# Mutational analysis of a minibinder against a DUF2004 domain-containing protein

The target was a DUF2004 domain-containing protein from unclassified Paraflavitalea.

Target sequence: MSEYQILYFGTVNALNTNDRYDASTNIDGYPVSLDLHFDERQLAAGLDTTINQFLEKIAAFHEAHRAVLRDDYDADGEALDYIRFFLDELGPRDLRRMLGDQFDNLSAPIQLLGKLQPVRIGIYPDAEGGFLAIFDYSLAINGRPSQQVLAIETDEQGEVLNIVWES

Starting minibinder sequence: SELEELLRYPSSIPDIYLARLAGETDADGRLHAVFRAFSRDGRYVKAFPFETAEDLEAFLRAYRRLQLQ

Here is the predicted structure of the unmutated complex.
Amino acid sequence: MSEYQILYFGTVNALNTNDRYDASTNIDGYPVSLDLHFDERQLAAGLDTTINQFLEKIAAFHEAHRAVLRDDYDADGEALDYIRFFLDELGPRDLRRMLGDQFDNLSAPIQLLGKLQPVRIGIYPDAEGGFLAIFDYSLAINGRPSQQVLAIETDEQGEVLNIVWES
Amino acid sequence: SELEELLRYPSSIPDIYLARLAGETDADGRLHAVFRAFSRDGRYVKAFPFETAEDLEAFLRAYRRLQLQ
Repeated sequence: MSEYQILYFGTVNALNTNDRYDASTNIDGYPVSLDLHFDERQLAAGLDTTINQFLEKIAAFHEAHRAVLRDDYDADGEALDYIRFFLDELGPRDLRRMLGDQFDNLSAPIQLLGKLQPVRIGIYPDAEGGFLAIFDYSLAINGRPSQQVLAIETDEQGEVLNIVWES
Repeated sequence: SELEELLRYPSSIPDIYLARLAGETDADGRLHAVFRAFSRDGRYVKAFPFETAEDLEAFLRAYRRLQLQ
């Protein structure tokens, strides 16, 4: 019986029939849920090492994602559409609550973009020894993450594959 | 509609823990609202066609506004 030691998750049985493992951590002082999904009874050799190397870097990946989201915003991508939606739907009270008193029409979009925080990271191993990772970013409204998510998809090396606004 | 009922009553999918809706354009240029759900038994995916971008955008905006309430 093969047992893996996975950062945050603890002992994970490679031959276990459980399809999902859950854990949590903090990034920049904010809680982030983690989930790990297995479709196979036996996993590729070295998958635990690859997952652990990735998990050691999630704070660094998040830091890099700030630039990724800003570039997507500047390119009229999903991040622009996401931020524009919140600017259109939030009233002045909610905007002030999120941004404080120091914003105007020019600064508010960029300030909101900077408020995006990862709330969940999902890991989905493939049959070839790699995996897909999904970082769900959200804005907190009245202290609760909204159900509106900007999902950043990466490979096991942290290379960004896609950004999708999911609702 | 079928999509509206699915979004209103996702509990028909047993053990669901994540459900998401996104707008997509396929390789033929056709517009869809794509519903994705994750459960212990795997993934559920269903695509719902829209004739125009305007109709798709209006639908997505209405749904997203309800989630803010």

All structures and outcomes described here were predicted by computation, and none was measured experimentally.

1. Gly23Arg with Glu51Pro outperformed the starting design in silico. Gly23, in the binder's first strand, had made no persistent contact, whereas arginine formed salt bridges with Glu78 and Asp81 on a target helix. Its long, positively charged side chain plausibly suited this acidic patch. Binder Arg36 also gained salt bridges with target Glu153 and Glu166. Loop position 51 stayed clear of the target, but the proline's contribution could not be separated from the arginine's. Both mutations entered the running best.

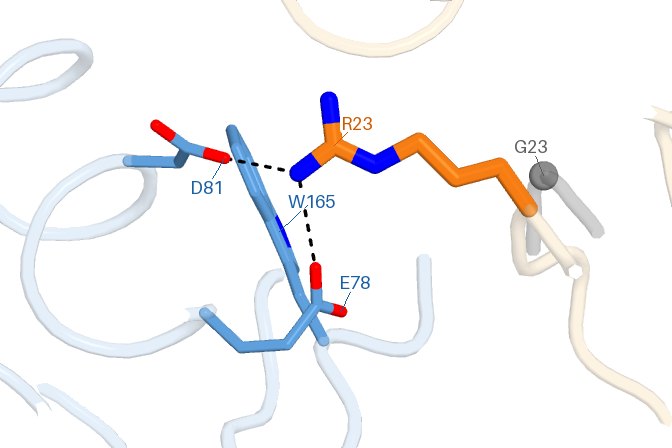
Gly23Arg beside target Glu78, Asp81 and Trp165, with the old side chain in gray, the new one in orange and target residues in blue. Only one of the repeated predictions is pictured each time, with dashes for its possible hydrogen bonds; the text follows the consensus of the predictions, so the two can differ.

2. Arg43Gln, Arg64Tyr and Arg65Lys together were predicted to diminish binding severely, and the complex could not be modelled with confidence. In the binder's second helix, Arg64 had rested against target Phe85, Gln148 and Trp165 and hydrogen-bonded to Ser167, while Arg65 had paired with target Glu89. Arg43, in the third strand, had only grazed the target. A rigid aromatic ring may have fitted poorly at 64, or the shorter lysine may have paired less well with Glu89, but neither effect was isolated. The variant was discarded.

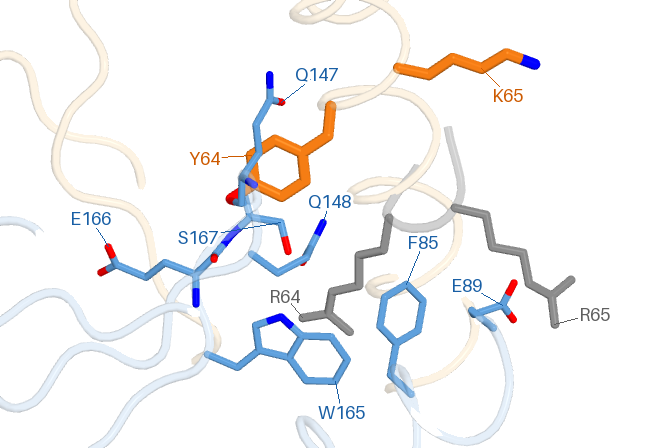
Arg64Tyr and Arg65Lys laid onto the earlier design's pose, near target Phe85, Glu89, Gln148, Trp165 and Ser167.

3. The combination of Phe38Ile and Arg43Tyr was computed to be favorable. In the binder's second strand, Phe38 had lain against target Tyr124 and Ile134. Isoleucine kept Tyr124 and exchanged Ile134 for His37, while binder Tyr17 lost its packing and hydrogen bond to that histidine. Being nonpolar and branched at the beta carbon, isoleucine may have suited both its own strand and the neighboring target rings. Tyr43 made no lasting contact in place of arginine's marginal ones with target Leu132 and Glu153. Both mutations were carried forward, with the credit unassigned.

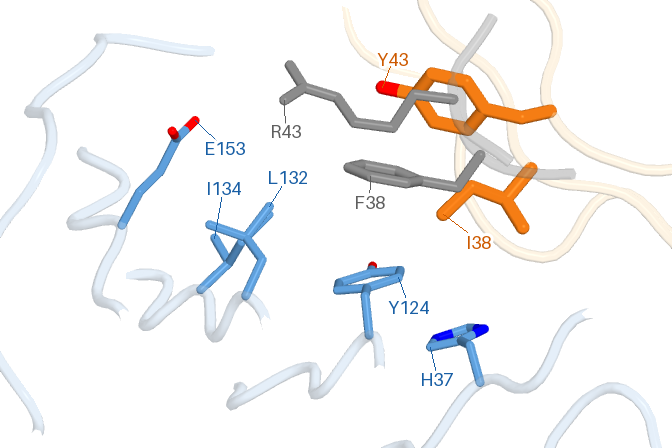
Phe38Ile and Arg43Tyr with target His37, Tyr124, Leu132, Ile134 and Glu153.

4. Leu56Lys with Arg64Ser underperformed the running best by a wide margin in silico, leaving no reliable binding geometry. Both positions lay in the binder's second helix, where Leu56 had not engaged the target and Arg64 had contacted target Phe85, Gln148, Trp165 and Ser167. Lost contacts were not the only possible cause, since replacing a leucine with a charged residue can disturb a small protein's own hydrophobic packing. The pair could not distinguish these explanations and was dropped.

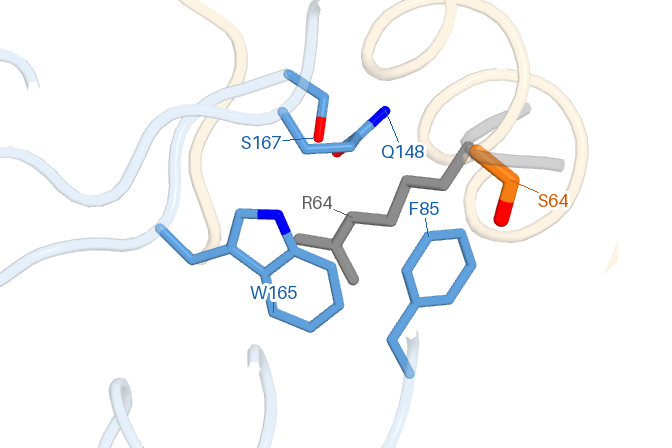
Arg64Ser laid onto the earlier design's pose, with target Phe85, Gln148, Trp165 and Ser167.

5. Arg64Lys and Arg65Gln were jointly predicted to be very harmful, with no dependable placement of the binder. Lysine preserved the charge at 64 but lacked the flat guanidinium group of the arginine that had lain among target Phe85, Gln148 and Trp165. Neutral glutamine could not reproduce Arg65's salt bridge to target Glu89, and Arg65 had also touched Phe85. Since the second variant had likewise replaced Arg65, that residue was possibly important, although position 64 had changed on both occasions. The running best was retained.

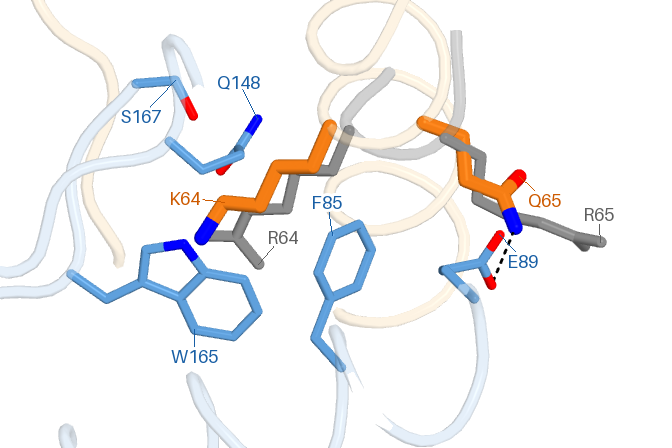
Arg64Lys and Arg65Gln near target Phe85, Glu89, Gln148, Trp165 and Ser167.

6. The variant carrying Arg40Lys, Tyr43Arg and Tyr44His was predicted to boost binding. The restored arginine at binder position 43 formed a salt bridge with target Glu153, where tyrosine had made no stable contact. Lys40, in a loop, gave up arginine's faint contact with target Asp19, and position 44 in the third strand remained uninvolved. Binder Tyr17 also shifted from target Arg20 to His37 and Tyr124. The new charge pair offered the most direct explanation, though it was not tested alone. All three mutations were kept.

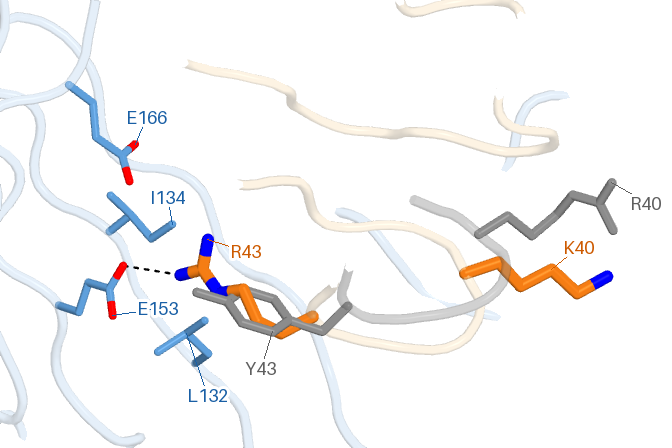
Tyr43Arg and Arg40Lys, with the old binder laid onto the new pose, near target Leu132, Ile134, Glu153 and Glu166.

7. Asp28Glu was predicted to be harmless, performing about as well as the running best. Neither residue at this binder loop position held a contact with the target. Lengthening an acidic side chain by one methylene group, away from the interface, presumably changed little. The mutation was not adopted.

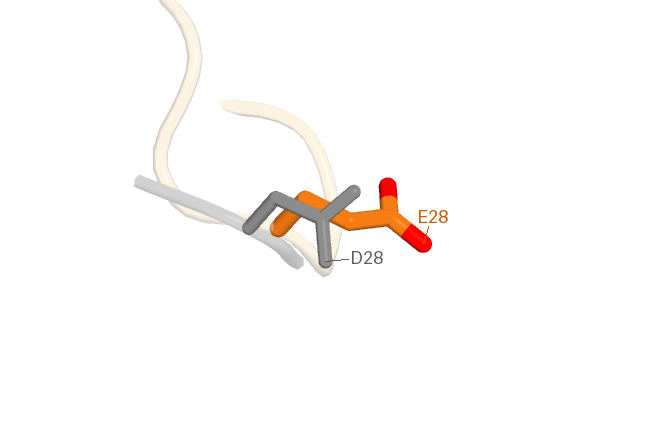
Asp28Glu, with no target residue close enough to be drawn.

8. Ala47Pro was computed to be essentially neutral. Position 47, in the binder's third strand, did not engage the target before or after the change. Proline lacks a backbone amide hydrogen and often disrupts strands, but it appeared to be tolerated here. With no advantage predicted, alanine was retained.

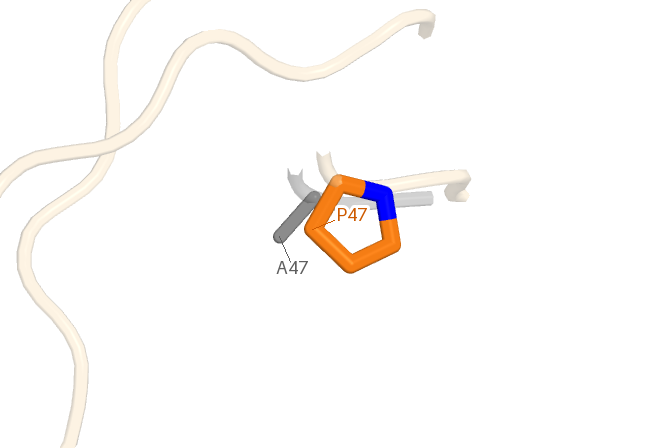
Ala47Pro, shown without target residues because none lies nearby.

9. Glu2Pro outperformed the running best in silico. Neither residue, at the start of the binder's first helix, contacted the target, so direct contacts did not explain the gain. Proline is often well accommodated at the beginning of a helix, and the mutation also removed a negative charge from a binder facing an acidic surface; either might have helped. Elsewhere, binder Arg43 gained a salt bridge with target Asp39, and binder Tyr17 moved back from target His37 and Tyr124 to Arg20. The proline was carried forward.

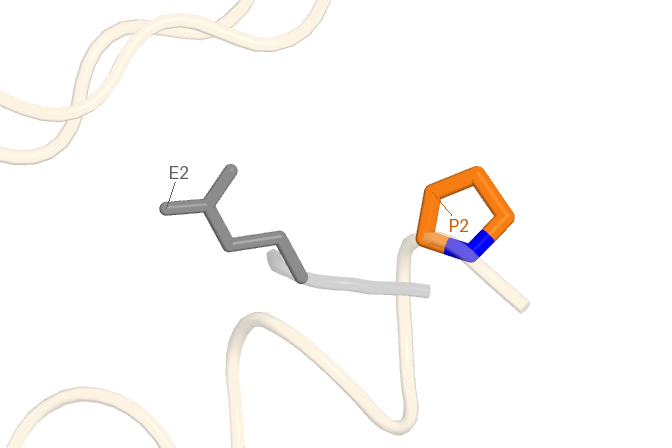
Glu2Pro, with the old binder laid onto the new pose and no target residue near enough to be drawn.

10. Pro10Arg with Lys40Arg was computed to be strongly unfavorable and yielded no trustworthy model of the complex. Neither Pro10, in the binder's first helix, nor Lys40, in a loop, had been in steady contact with the target. Because earlier running bests had tolerated arginine at 40, suspicion fell mainly on the loss of Pro10, which may have helped shape the binder's backbone. Both mutations were rejected.

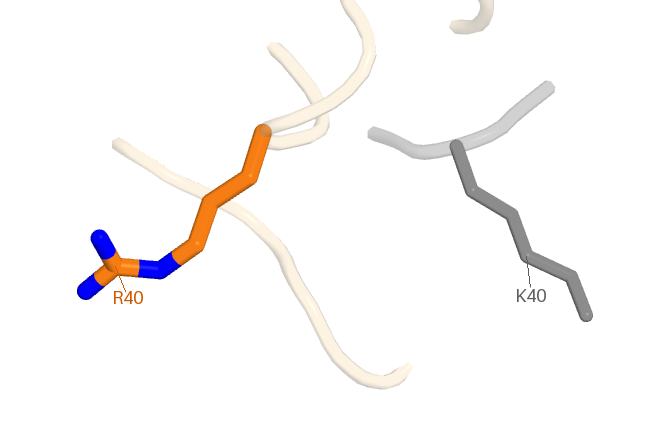
Lys40Arg laid onto the earlier design's pose, with no target residue within drawing range.

11. His32Tyr with Arg64Ser was predicted to be helpful. Position 32, in the binder's second strand, remained out of contact. Ser64 lost arginine's packing on target Trp165 but still touched Phe85 and Gln148, kept the hydrogen bond to Ser167 and added a backbone hydrogen bond to Gln148. Binder Glu57 gained a salt bridge with target Arg84, while approaching the like-charged Asp81. A small polar residue may have let the helix settle more closely, although the tyrosine could also have contributed. Serine was thus tolerated at 64, which pointed to Leu56Lys, or the different background, as the problem in the fourth variant. This variant became the running best.

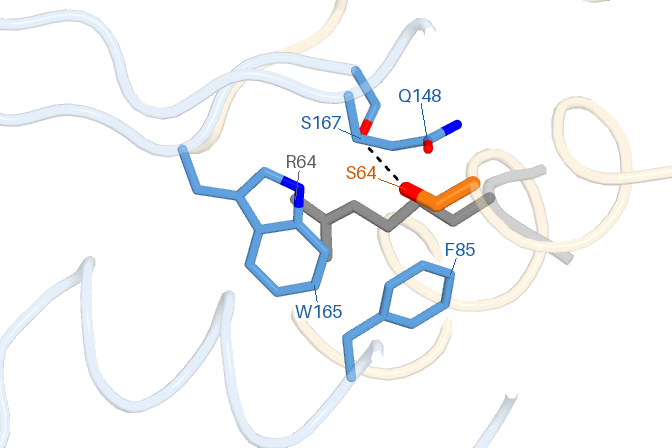
Arg64Ser among target Phe85, Gln148, Trp165 and Ser167.

12. Arg20His and Ile38Tyr together were predicted to diminish binding sharply, and the binder's position became uncertain. Arg20, in the binder's first strand, had formed salt bridges with target Asp136 and Glu166 and lain against Val149, despite the nearby positive charge of target Arg120. Histidine, shorter and mostly neutral, probably could not serve these acids. Tyrosine also added bulk and a hydroxyl group where Ile38 had met target Tyr124, so the blame could not be apportioned. Neither mutation was kept.

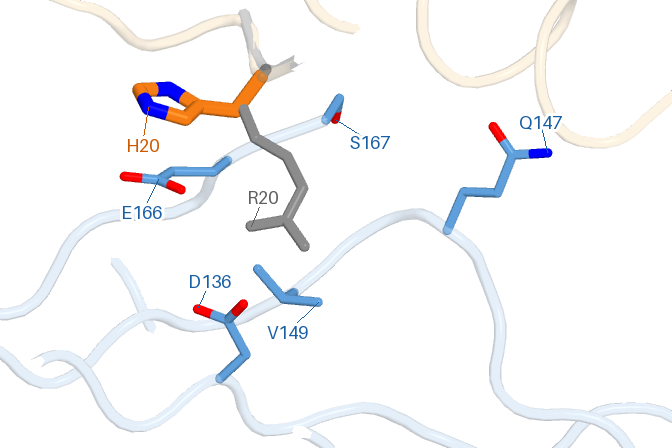
Arg20His laid onto the earlier design's pose, near target Asp136, Val149, Glu166 and Ser167.

13. Leu60Ile with Tyr63Trp underperformed greatly in silico, giving no credible bound arrangement. In the binder's second helix, Leu60 had rested on target Trp165 and Tyr63 on Ser167, at the end of the same target strand. Although both substitutions were chemically conservative, isoleucine branches closer to the backbone and is less suited to helices, and tryptophan is larger than tyrosine. Either could have spoiled a close fit. The running best stood.

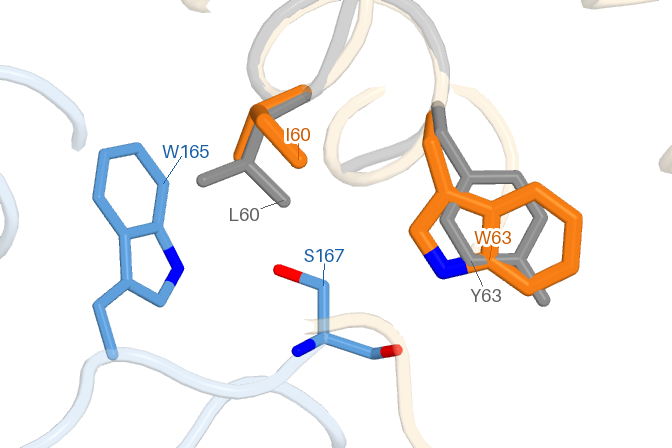
Leu60Ile and Tyr63Trp laid onto the earlier design's pose, beside target Trp165 and Ser167.

14. Arg20Asn combined with Ala22Phe was predicted to be highly harmful, and no convincing complex emerged. Asparagine lacked the charge and reach with which binder Arg20 had engaged target Asp136 and Glu166. Ala22, in the same binder strand, had only brushed target Val164, Trp165 and Glu166, and a phenyl ring there may have crowded the target strand. The result agreed with the twelfth variant in suggesting a need for Arg20, though again a second mutation confounded it. The pair was set aside.

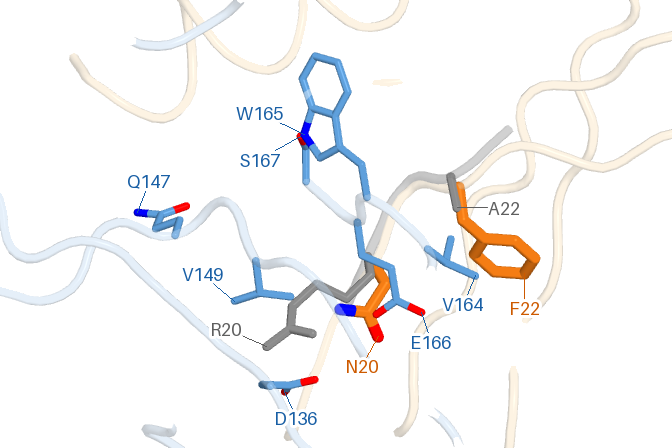
Arg20Asn and Ala22Phe laid onto the earlier design's pose, near target Asp136, Val149, Val164, Trp165 and Glu166.

15. Arg43Val, Glu57Gln and Ser64Phe were together computed to be unfavorable. Valine removed the binder's salt bridge to target Asp39. Gln57 escaped the like-charge approach to target Asp81 but forfeited the salt bridge to Arg84. Phe64 kept serine's contacts with target Phe85 and Gln148 and spread onto Trp165, Glu166 and Ser167, yet lost the hydrogen bond to Ser167. Meanwhile, binder Leu60 and Tyr63 came away from target Trp165 and Ser167, suggesting that the ring displaced its neighbors. Its wider packing apparently did not offset these losses, and the variant was discarded.

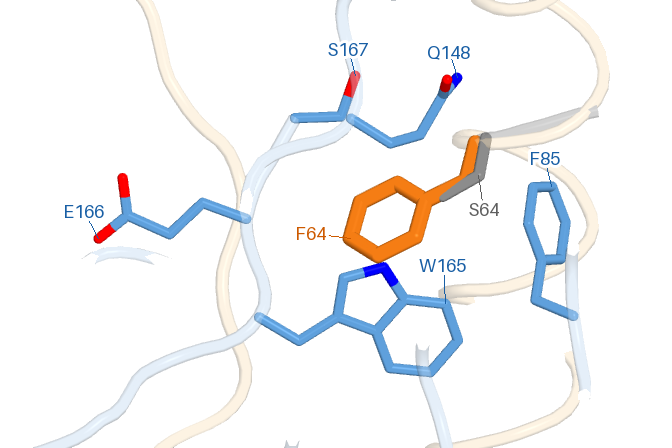
Ser64Phe with target Phe85, Gln148, Trp165, Glu166 and Ser167.

16. Leu21Asn with Arg23Asn fell far below the running best in silico, with no well-defined binding mode. Binder Leu21 had made a backbone-to-backbone hydrogen bond with target Ser167. That bond did not require a particular side chain, but asparagine favors strands less than leucine does and may have unsettled the local backbone. Asn23 could not preserve the salt bridges to target Glu78 and Asp81. Because the starting design had managed with glycine at 23, losing those bridges was probably not the whole explanation. Neither mutation was retained.

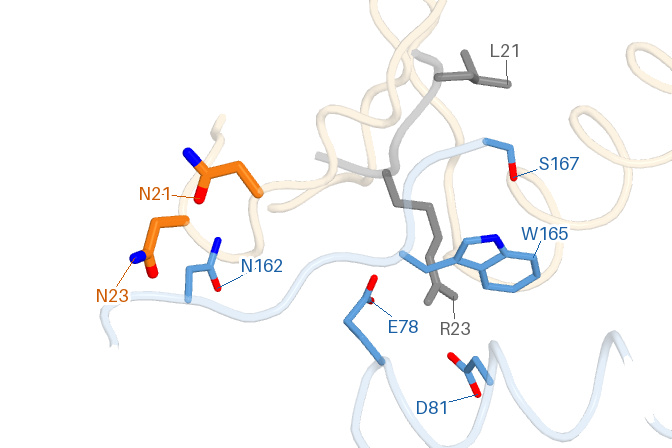
Arg23Asn and Leu21Asn laid onto the earlier design's pose, near target Glu78, Asp81, Trp165 and Ser167.

The best design overall was the eleventh variant, which far outperformed the starting design in silico and had a confidently predicted interface. It carried Glu2Pro, Gly23Arg, His32Tyr, Phe38Ile, Arg40Lys, Tyr44His, Glu51Pro and Arg64Ser, with position 43 returned to arginine.

Final sequence: SPLEELLRYPSSIPDIYLARLARETDADGRLYAVFRAISKDGRHVKAFPFPTAEDLEAFLRAYSRLQLQ

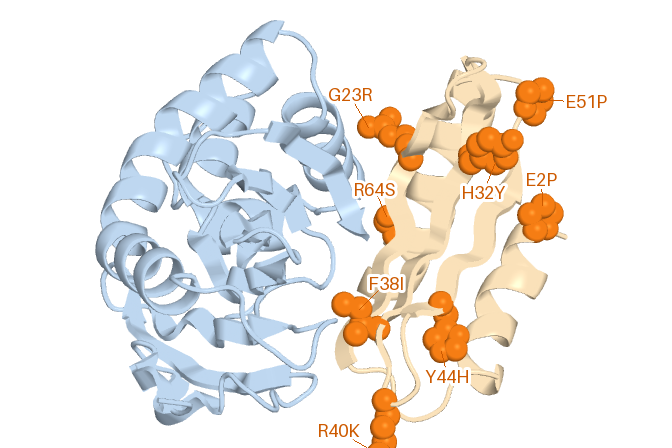
The whole final complex, with the target in pale blue, the binder in pale orange and side chains that differ from the start as orange spheres.

The predictions favored a binder that met this target's acidic residues with long, positively charged side chains. Binder Arg20 paired with target Asp136 and Glu166, Arg23 with Glu78 and Asp81, Arg43 with Asp39, Arg61 with Asp88, and Arg65 with Glu89. Binder Glu57 supplied the opposite charge for target Arg84, and the backbone of binder Leu21 bonded to target Ser167.

Among these charge pairs, the models favored closely fitting side chains. Binder Leu60 lay on target Trp165, Tyr63 on Ser167, Leu68 on Phe85 and Phe86, and Ile38 on Tyr124. Polar residues suited the area around the target's Gln147 and Gln148 loop, where binder Gln67 and a small Ser64 made hydrogen bonds.

The predictions disfavored variants that replaced binder Arg20 or Arg65, put asparagine at 21 and 23, placed aromatic rings at 22 or 64, or reshaped positions 60 and 63. Variants replacing Pro10 or Leu56 also fared badly, although neither residue contacted the target. Because each of these changes came with others, the cautions applied most firmly to the combinations examined.